User: The target is malonate decarboxylase acyl carrier protein from Pseudomonadota: MEILEFEFKAGAPATQRCLVGCVGSGDLEVLMEPNVDGVLSVQVTTSVDGSEARWQNLFERMFAESLYPAMKLEINDFGATPGVVRLRIEQGLEEMGHA

The starting binder is a nanobody: EVQLVESGGGLVQPGGSLRLSCAASGRTFDVAAYAWYRQAPGKGRELVAGIFWSGRTVYADSVKGRFTISRDNAKNTLYLQMNSLRPEDTAVYYCVASTRGFISSSPHGDKYFEYWGQGTLVTVSS

Predicted starting complex, target first:
Amino acid sequence: MEILEFEFKAGAPATQRCLVGCVGSGDLEVLMEPNVDGVLSVQVTTSVDGSEARWQNLFERMFAESLYPAMKLEINDFGATPGVVRLRIEQGLEEMGHA
Amino acid sequence: EVQLVESGGGLVQPGGSLRLSCAASGRTFDVAAYAWYRQAPGKGRELVAGIFWSGRTVYADSVKGRFTISRDNAKNTLYLQMNSLRPEDTAVYYCVASTRGFISSSPHGDKYFEYWGQGTLVTVSS
């Protein structure tokens, strides 16, 4: 398992937490919670070695050009594709009332 | 165009302490993450500790509770306080910086840091 840490600029903090996804093959689990530090922080624990560039590229595209709520994302990945990762994060934002 | 200069390395007995300093100059406003890497003889580079611009820190498991990374923005200086030193901590320590807010604990994480100091030697031996 590899651990990857990211940080991006963010807007106002999210106001609630949620958990989306599942631990099945080809999916991921995302815990999303408010970040009082005013940033968007992401921790990825992945079963896929050598995936750093995929995660960095995905999150740069998602978070560097758009202002998301300040959140902590804790991601447990089991081989999810970039599309599934994006889907789960957007699902969580919708459930928290930010989508 | 970020220059990094380490200092504070030396010989210390097991159980001792050292504080490493790293002076940063140039376009430091663009830096999103600083870190310390180390390389022991015959070994690859490994992450020791990192700090994001927000102040959030990351530590390798092998140094948690013993080492503290910190930053003084007024002086553009990064520090690594090393306590309870062990012979296994013997290595060349590198100060590094990146314009990306990304720190990886994997063996390939060093590739994501664009700017490297020249290193300072820490030897822990009786």
């Amino acid at each position: 398992m590899e651990i990857l840490e990211f940080e991006f600029k963010a807007g106002a903090p999210a106001t609630q937490r949620c958990l989306v996804g599942c631990v099945g093959s080809g999916d991921l689990e995302v815990l999303m919670e408010p970040n009082v530090d005013g940033v968007l922080s992401v921790q990825v624990t992945t079963s896929v070695d050598g995936s750093e560039a995929r995660w960095q590229n995905l999150f740069e595209r998602m978070f560097a050009e758009s202002l998301y709520p300040a959140m902590k994302l804790e991601i447990n990945d089991f081989g999810a594709t970039p599309g599934v990762v994006r889907l789960r994060i957007e699902q969580g934002l919708e459930e928290m009332g930010h989508a | 165009e970020v220059q990094l200069v380490e200092s504070g390395g030396g010989l210390v007995q097991p159980g001792g302490s050292l504080r490493l300093s790293c002076a940063a100059s140039g376009r430091t406003f663009d830096v999103a993450a600083y870190a310390w890497y180390r390389q022991a003889p015959g070994k690859g580079r490994e992450l020791v500790a990192g700090i994001f611009w927000s102040g959030r820190t990351v530590y390798a498991d092998s140094v948690k509770g013993r080492f503290t990374i910190s930053r003084d923005n007024a002086k553009n200086t990064l520090y690594l306080q090393m306590n309870s030193l062990r012979p296994e901590d013997t290595a060349v320590y590198y100060c590094v910086a990146s314009t990306r807010g990304f720190i990886s604990s994997s063996p390939h994480g060093d590739k994501y840091f664009e700017y490297w100091g020249q290193g300072t030697l820490v030897t822990v031996s009786s």

Where do they meet?

Reply: All structures and outcomes here are computed, not measured. Numbering runs sequentially along each chain, without an antibody scheme.

The binder's CDR3 loop lies along a target strand, with Gly101, Ile103 and Ser105 forming backbone hydrogen bonds to target Glu7, Glu5 and Ile3. Binder Phe102 sits between that strand and the helix carrying target Glu52 and Gln56. From CDR2, Phe52 rests on the strand, Ser54 hydrogen-bonds to target Glu7, and Arg56 forms salt bridges with target Glu5 and Glu7.

User: Should I prioritize Ser105→Arg when choosing which binders to make?

Reply: Yes, predicted binding rises, and this becomes the working design. Serine's side-chain hydrogen bond to the backbone of target Ile3 is lost, but the backbone pairing stays and arginine packs against Ile3. Its long carbon stem probably suits that nonpolar neighbor.

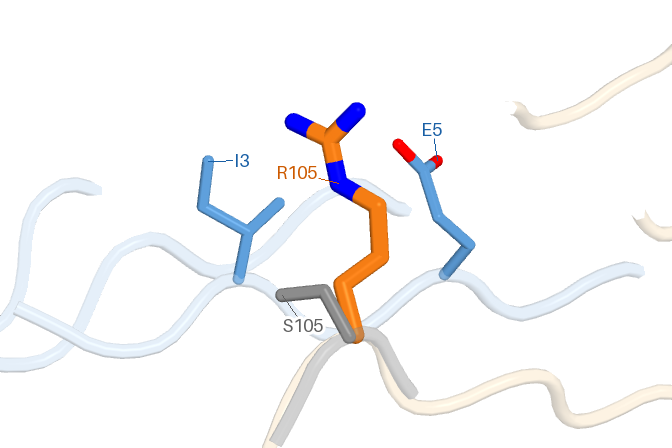
Ser105→Arg beside target Ile3 and Glu5, with the old side chain gray, the new one orange and target residues blue. Each close-up shows one of several predicted models, with close polar atoms joined by dashes; some don't hold up in repeat predictions, and the text doesn't count them.

User: With Trp53→Arg/Tyr112→Phe, would you expect a stronger or weaker binder?

Reply: Stronger, by prediction, and both substitutions carry forward. Binder Trp53 hydrogen-bonds to target Glu7 and touches Lys9 and Val39, whereas arginine only grazes Glu7. Dropping the hydroxyl at 112 extends the ring's packing from target Glu52 to Ala53 and Gln56. Either that fit or added positive charge near an acidic strand could help.

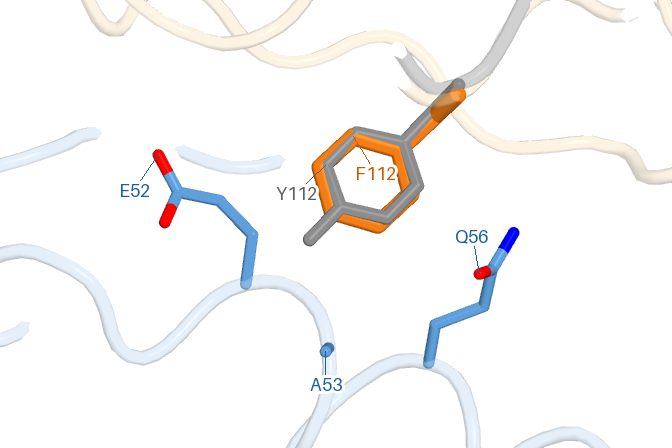
Tyr112→Phe with target Glu52, Ala53 and Gln56.

User: Does Ser104→Arg/Pro107→Asn enhance predicted binding?

Reply: No, it sharply reduces predicted binding. Both original residues only brush the target. Arg104 gains salt bridges to target Glu2 and Glu52, while Asn107 makes no lasting contact. However, binder Ser106 loses its contacts with those same glutamates, and Phe102 loses target Gln56. The new charge pairs may come at their neighbors' expense.

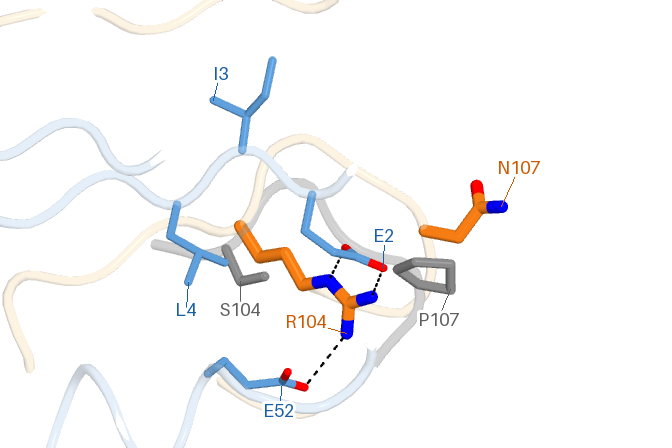
Ser104→Arg/Pro107→Asn with target Glu2, Ile3, Leu4 and Glu52.

User: Should Phe102→Gln be expected to bind worse than the working design?

Reply: Yes, it is predicted to bind worse. Phenylalanine touches target Leu4, Phe6, Glu52 and Gln56; glutamine keeps only Phe6 and Gln56. Binder Ser104 gains a hydrogen bond to target Glu52, but Phe112 loses target Gln56. A polar amide seems less suited to this partly hydrophobic patch.

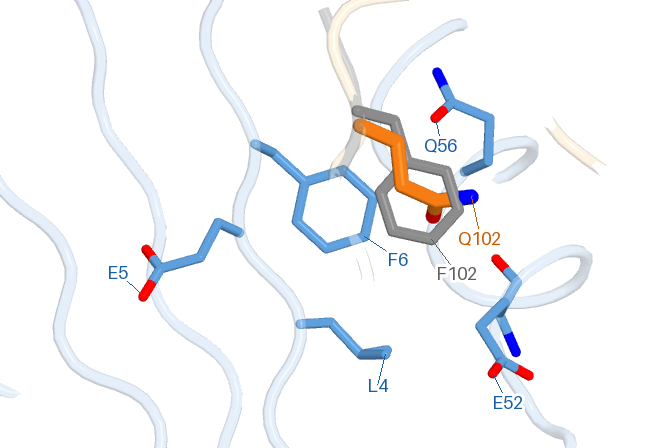
Phe102→Gln among target Leu4, Phe6, Glu52 and Gln56.

User: True or false: Arg53→Lys changes predicted binding very little.

Reply: True, so the working design keeps arginine. Both side chains are long and positive, and both only skim target Glu7, so the swap has little to disturb.

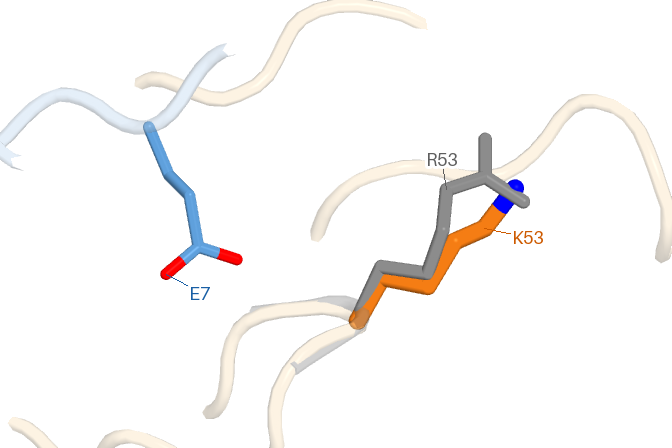
Arg53→Lys near target Glu7.

User: With Gly101→Arg/Ile103→Lys, would binding suffer?

Reply: Yes, predicted binding suffers severely. The original residues pair their backbones with target Glu7 and Glu5, and the candidate has no reliable pose from which to read new contacts. Two long, charged side chains may disrupt the pairing despite the target's acidity.

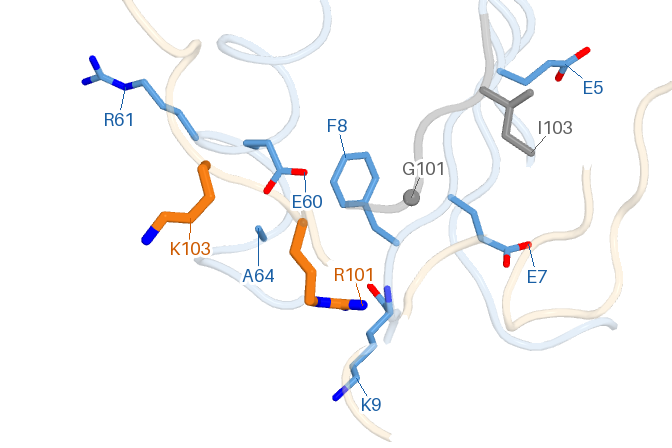
Gly101→Arg/Ile103→Lys laid onto the earlier pose, near target Glu5, Glu7, Phe8 and Glu60.

User: Does Phe52→Leu/Ser104→Tyr deserve priority?

Reply: No, predicted binding falls steeply, and the candidate cannot be placed with confidence. Binder Phe52 normally covers target Glu5, Phe6 and Glu7, while Ser104 lightly touches target Ile3, Leu4 and Glu52. Removing one broad ring or crowding in another could be responsible.

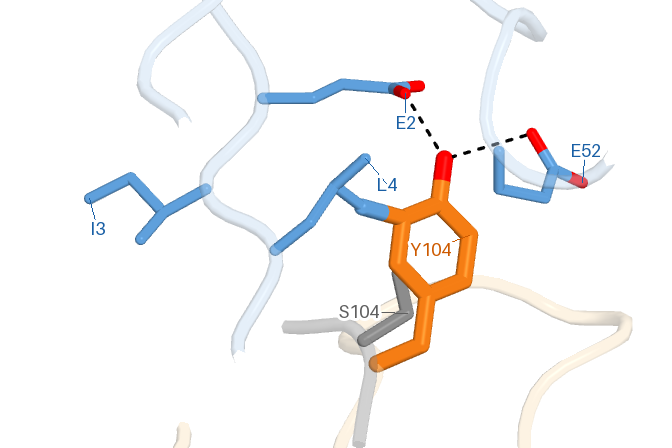
Ser104→Tyr with target Glu2, Ile3, Leu4 and Glu52.

User: Would you call Arg53→Met/Gly101→Ile stronger or weaker?

Reply: Much weaker, as modelled. Methionine gives up arginine's faint contact with target Glu7. Ile101 keeps the backbone bond to Glu7 and adds packing against target Phe8 and Glu60. Elsewhere, binder Ser54 loses its backbone bond to Glu7, Phe102 leaves target Leu4, and Phe112 leaves target Ala53. Bulk replacing glycine may strain the fit, although the lost charge could also matter.

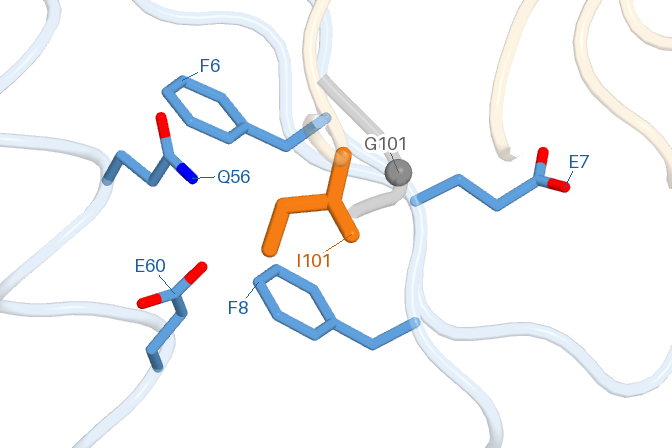
Gly101→Ile with target Phe6, Glu7, Phe8 and Glu60.

User: Does Arg100→Leu enhance binding?

Reply: No, predicted binding is essentially unaltered, and arginine stays. In CDR3, Arg100 hydrogen-bonds to target Gln56 and lies against it and Glu60. Leucine retains only the Gln56 packing, and binder Phe112 loses its own contact there. The lost interactions appear dispensable.

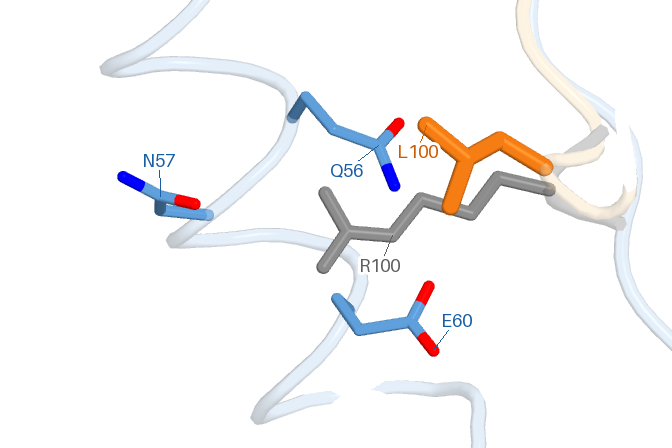
Arg100→Leu beside target Gln56, Asn57 and Glu60.

User: In deciding what to keep, should I expect Ser106→His/Phe112→Arg to bind worse?

Reply: Yes, it is predicted to be far worse than the working design. His106 still touches target Glu2 but lacks serine's hydrogen bond to target Glu52. Arg112 hardly reaches target Gln56, where phenylalanine covers Glu52, Ala53 and Gln56. Both substitutions plausibly loosen the hold on the helix.

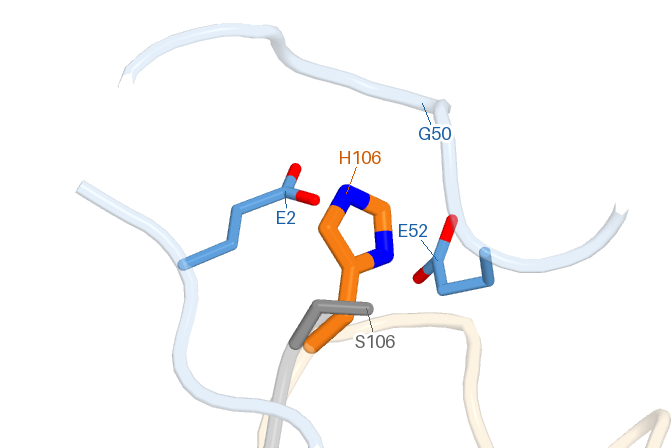
Ser106→His with target Glu2, Gly50 and Glu52.

User: True or false: Arg105→Lys/Phe112→Tyr makes little difference.

Reply: True of predicted binding, so the working design stands. Lysine preserves arginine's backbone bond and packing with target Ile3, consistent with a role for the carbon stem. Tyrosine still rests on target Glu52 and Gln56, exchanging packing on Ala53 for a hydrogen bond to its backbone.

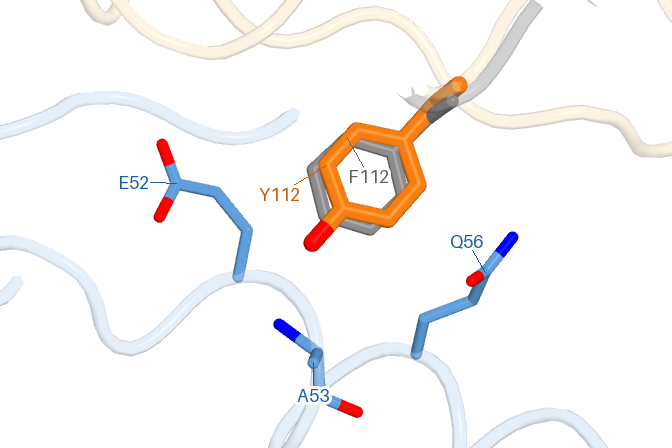
Phe112→Tyr against target Glu52, Ala53 and Gln56.

User: Would binding suffer with Val58→Ile/Phe102→Tyr?

Reply: Yes, greatly, according to the prediction. Ile58 in CDR2 touches target Glu5 as valine does, and Tyr102 keeps phenylalanine's contacts with target Leu4, Phe6, Glu52 and Gln56. The contacts do not explain the drop, though burying a hydroxyl without a partner can be costly.

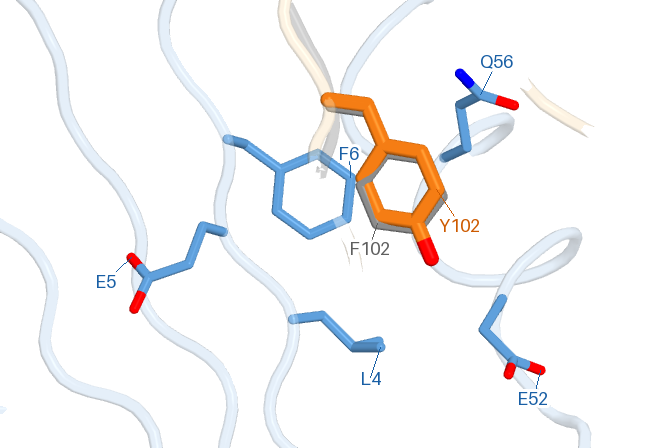
Phe102→Tyr among target Leu4, Phe6, Glu52 and Gln56.

User: Should I prioritize Ser54→Pro/Phe112→Gln?

Reply: No, computed binding falls sharply, with no dependable pose. Binder Ser54 hydrogen-bonds to target Glu7 through both backbone and side chain, and proline has neither an amide hydrogen nor a hydroxyl to offer. Gln112 also removes the ring lying on the target helix. Either loss could matter.

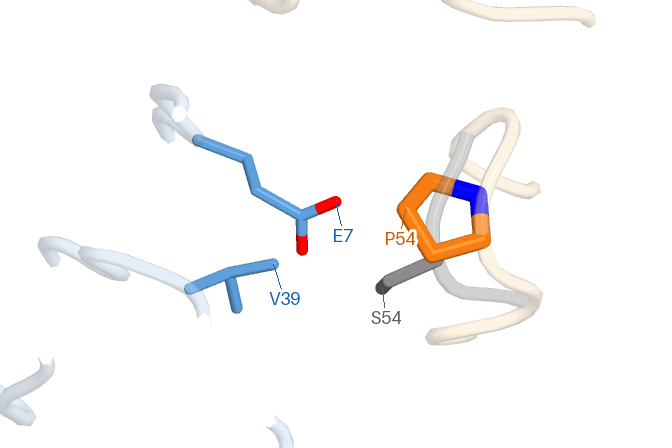
Ser54→Pro near target Glu7 and Val39.

User: Would Ile103→His/Ser106→Tyr give a stronger or weaker binder?

Reply: A far weaker one is predicted, and its placement is uncertain. Binder Ile103 normally pairs with the backbone of target Glu5, while Ser106 contacts target Glu2 and Glu52. Histidine may support the strand less well than isoleucine, and tyrosine may be too large to reproduce serine's hydrogen bond.

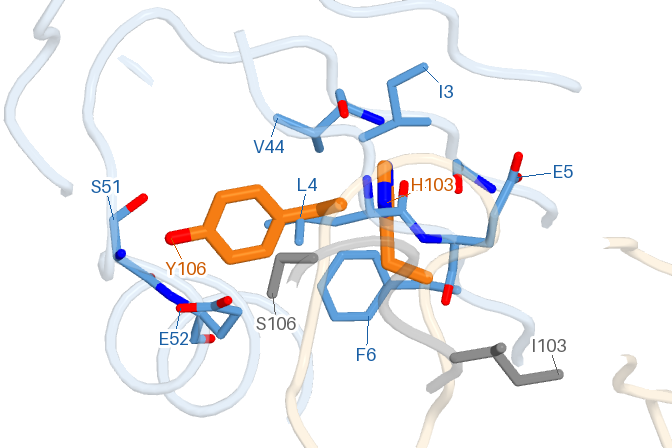
Ile103→His/Ser106→Tyr laid onto the earlier pose, with target Ile3, Leu4, Glu5, Phe6 and Glu52.

User: Does Phe102→Leu/Arg105→Leu enhance binding?

Reply: Yes, it enhances predicted binding and becomes the working design. Leu102 keeps target Phe6 and Glu52 but releases Leu4 and Gln56. Leu105 retains the backbone bond and packing with target Ile3, suggesting that charge is unnecessary there. Binder Ser104 now hydrogen-bonds to and packs against target Glu52, and His108 reaches target Gly50, though Phe112 loses target Gln56. The smaller nonpolar residues may let the loop settle differently, but neither earns the credit alone.

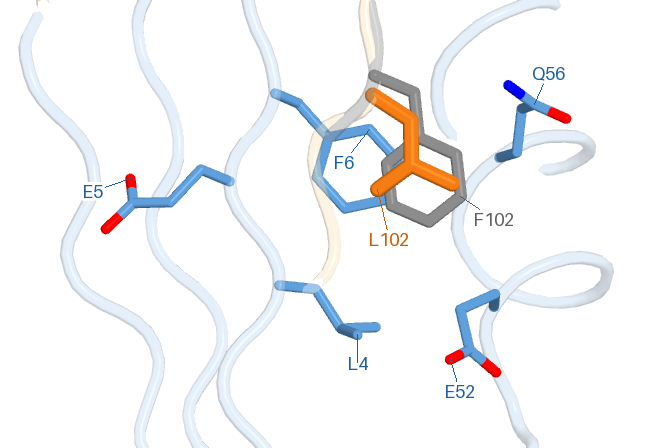
Phe102→Leu among target Leu4, Phe6, Glu52 and Gln56.

User: Is Phe52→Thr/Ser104→Asn expected to bind worse than this working design?

Reply: Yes, the prediction is far worse. Thr52 hydrogen-bonds to target Glu7 but lacks the ring's coverage of Glu5 and Phe6. Asn104 keeps a hydrogen bond to target Glu52, adds one to Gln56 and touches Phe6. The pose shifts: binder Leu102 gains packing, while Ser54 loses its backbone bond to target Glu7, and Arg56 and Val58 lose target Ser41 and Glu5, respectively. The CDR3 gains apparently cannot offset a loosened CDR2.

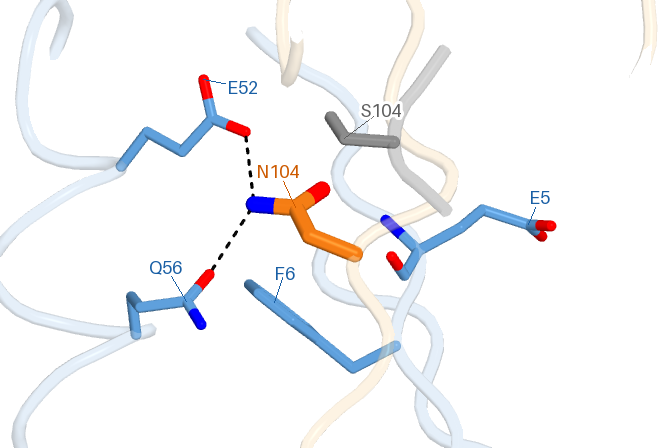
Ser104→Asn with target Glu5, Phe6, Glu52 and Gln56, the old binder laid onto the new pose.

User: True or false: Leu102→Tyr/Leu105→Val changes binding very little.

Reply: False; predicted binding deteriorates greatly. Tyr102 adds target Leu4 to leucine's contacts, but Val105 loses the backbone bond to target Ile3 and scarcely meets it. Binder Arg100 also loses target Gln56, and Arg56 loses target Ser41. Valine may be too short, although tyrosine at 102 again accompanies a large drop.

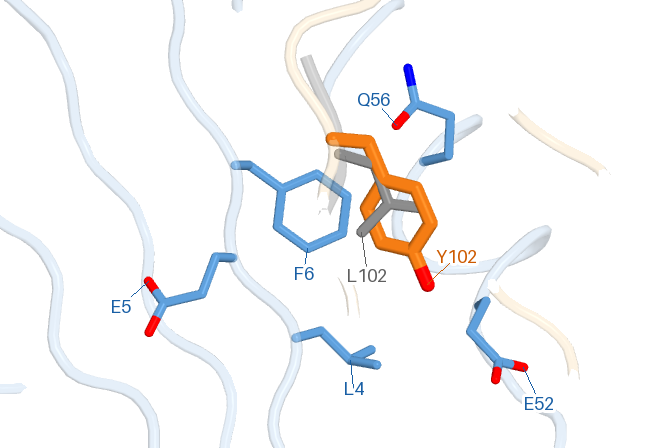
Leu102→Tyr among target Leu4, Phe6, Glu52 and Gln56.

User: With Val58→Ile alone, would binding suffer?

Reply: No, it is predicted to hold steady, and valine stays. Either residue rests against target Glu5, and the only contact lost is between binder Arg56 and target Ser41. This points to tyrosine as the likelier problem in Val58→Ile/Phe102→Tyr, though the surrounding sequence differs.

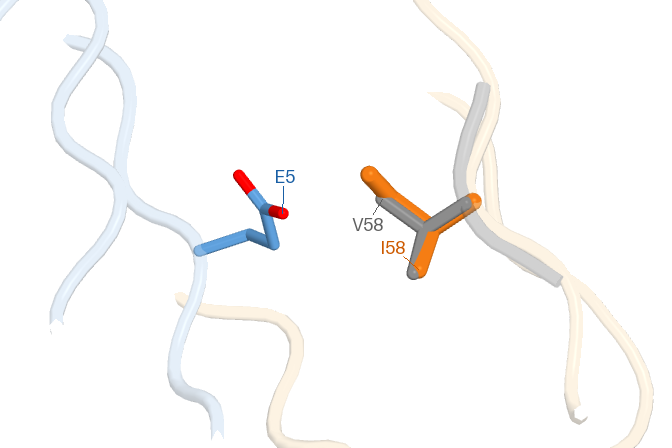
Val58→Ile beside target Glu5.

User: Is Ile103→Lys/Ser106→Asn one to prioritize?

Reply: No, predicted binding falls a long way, and no trustworthy pose emerges. The substitutions alter the residue paired with target Glu5 and remove the hydroxyl bonded to target Glu52. Either could unsettle CDR3; their effects cannot be separated.

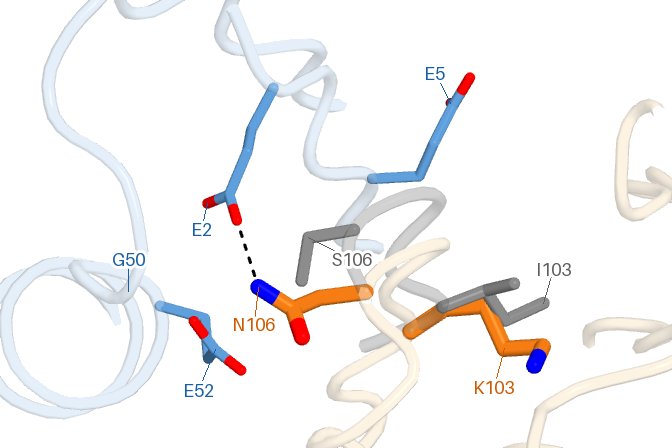
Ile103→Lys/Ser106→Asn with target Glu2, Glu5, Gly50 and Glu52.

User: Which candidate ranks highest overall?

Reply: The one carrying Trp53→Arg/Phe102→Leu/Ser105→Leu/Tyr112→Phe, predicted to bind far better than the start, with a confidently modelled interface: EVQLVESGGGLVQPGGSLRLSCAASGRTFDVAAYAWYRQAPGKGRELVAGIFRSGRTVYADSVKGRFTISRDNAKNTLYLQMNSLRPEDTAVYYCVASTRGLISLSPHGDKFFEYWGQGTLVTVSS

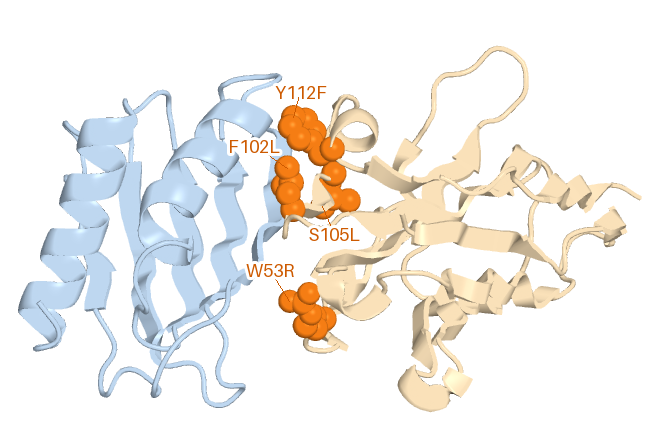
The whole final complex, with the target pale blue, the binder pale orange and side chains that differ from the start as orange spheres.

User: What does this target want from a binder?

Reply: The predictions favor a CDR3 whose backbone pairs with target Ile3, Glu5 and Glu7. Along it, they favor a hydrophobic leucine or phenylalanine at 102, against target Phe6, and a side chain at 105 long enough to pack on target Ile3, such as leucine, arginine or lysine. Near target Glu52, they favor small serines at binder positions 104 and 106 and an aromatic ring at 112. Binder Gly101 and Ile103 seem worth keeping, as do Phe52 and Ser54 in CDR2, though most of these preferences rest on paired substitutions. Binder Arg56 supplies salt bridges to the strand but is never varied. Lysine at 53, isoleucine at 58 and leucine at 100 are tolerated.

The predictions argue against glutamine or tyrosine at 102, bulk at 101, 104 or 106, and adding positive charge simply because the site is acidic. Extra contacts appear to count for little when they disturb the strand pairing or the packing around it.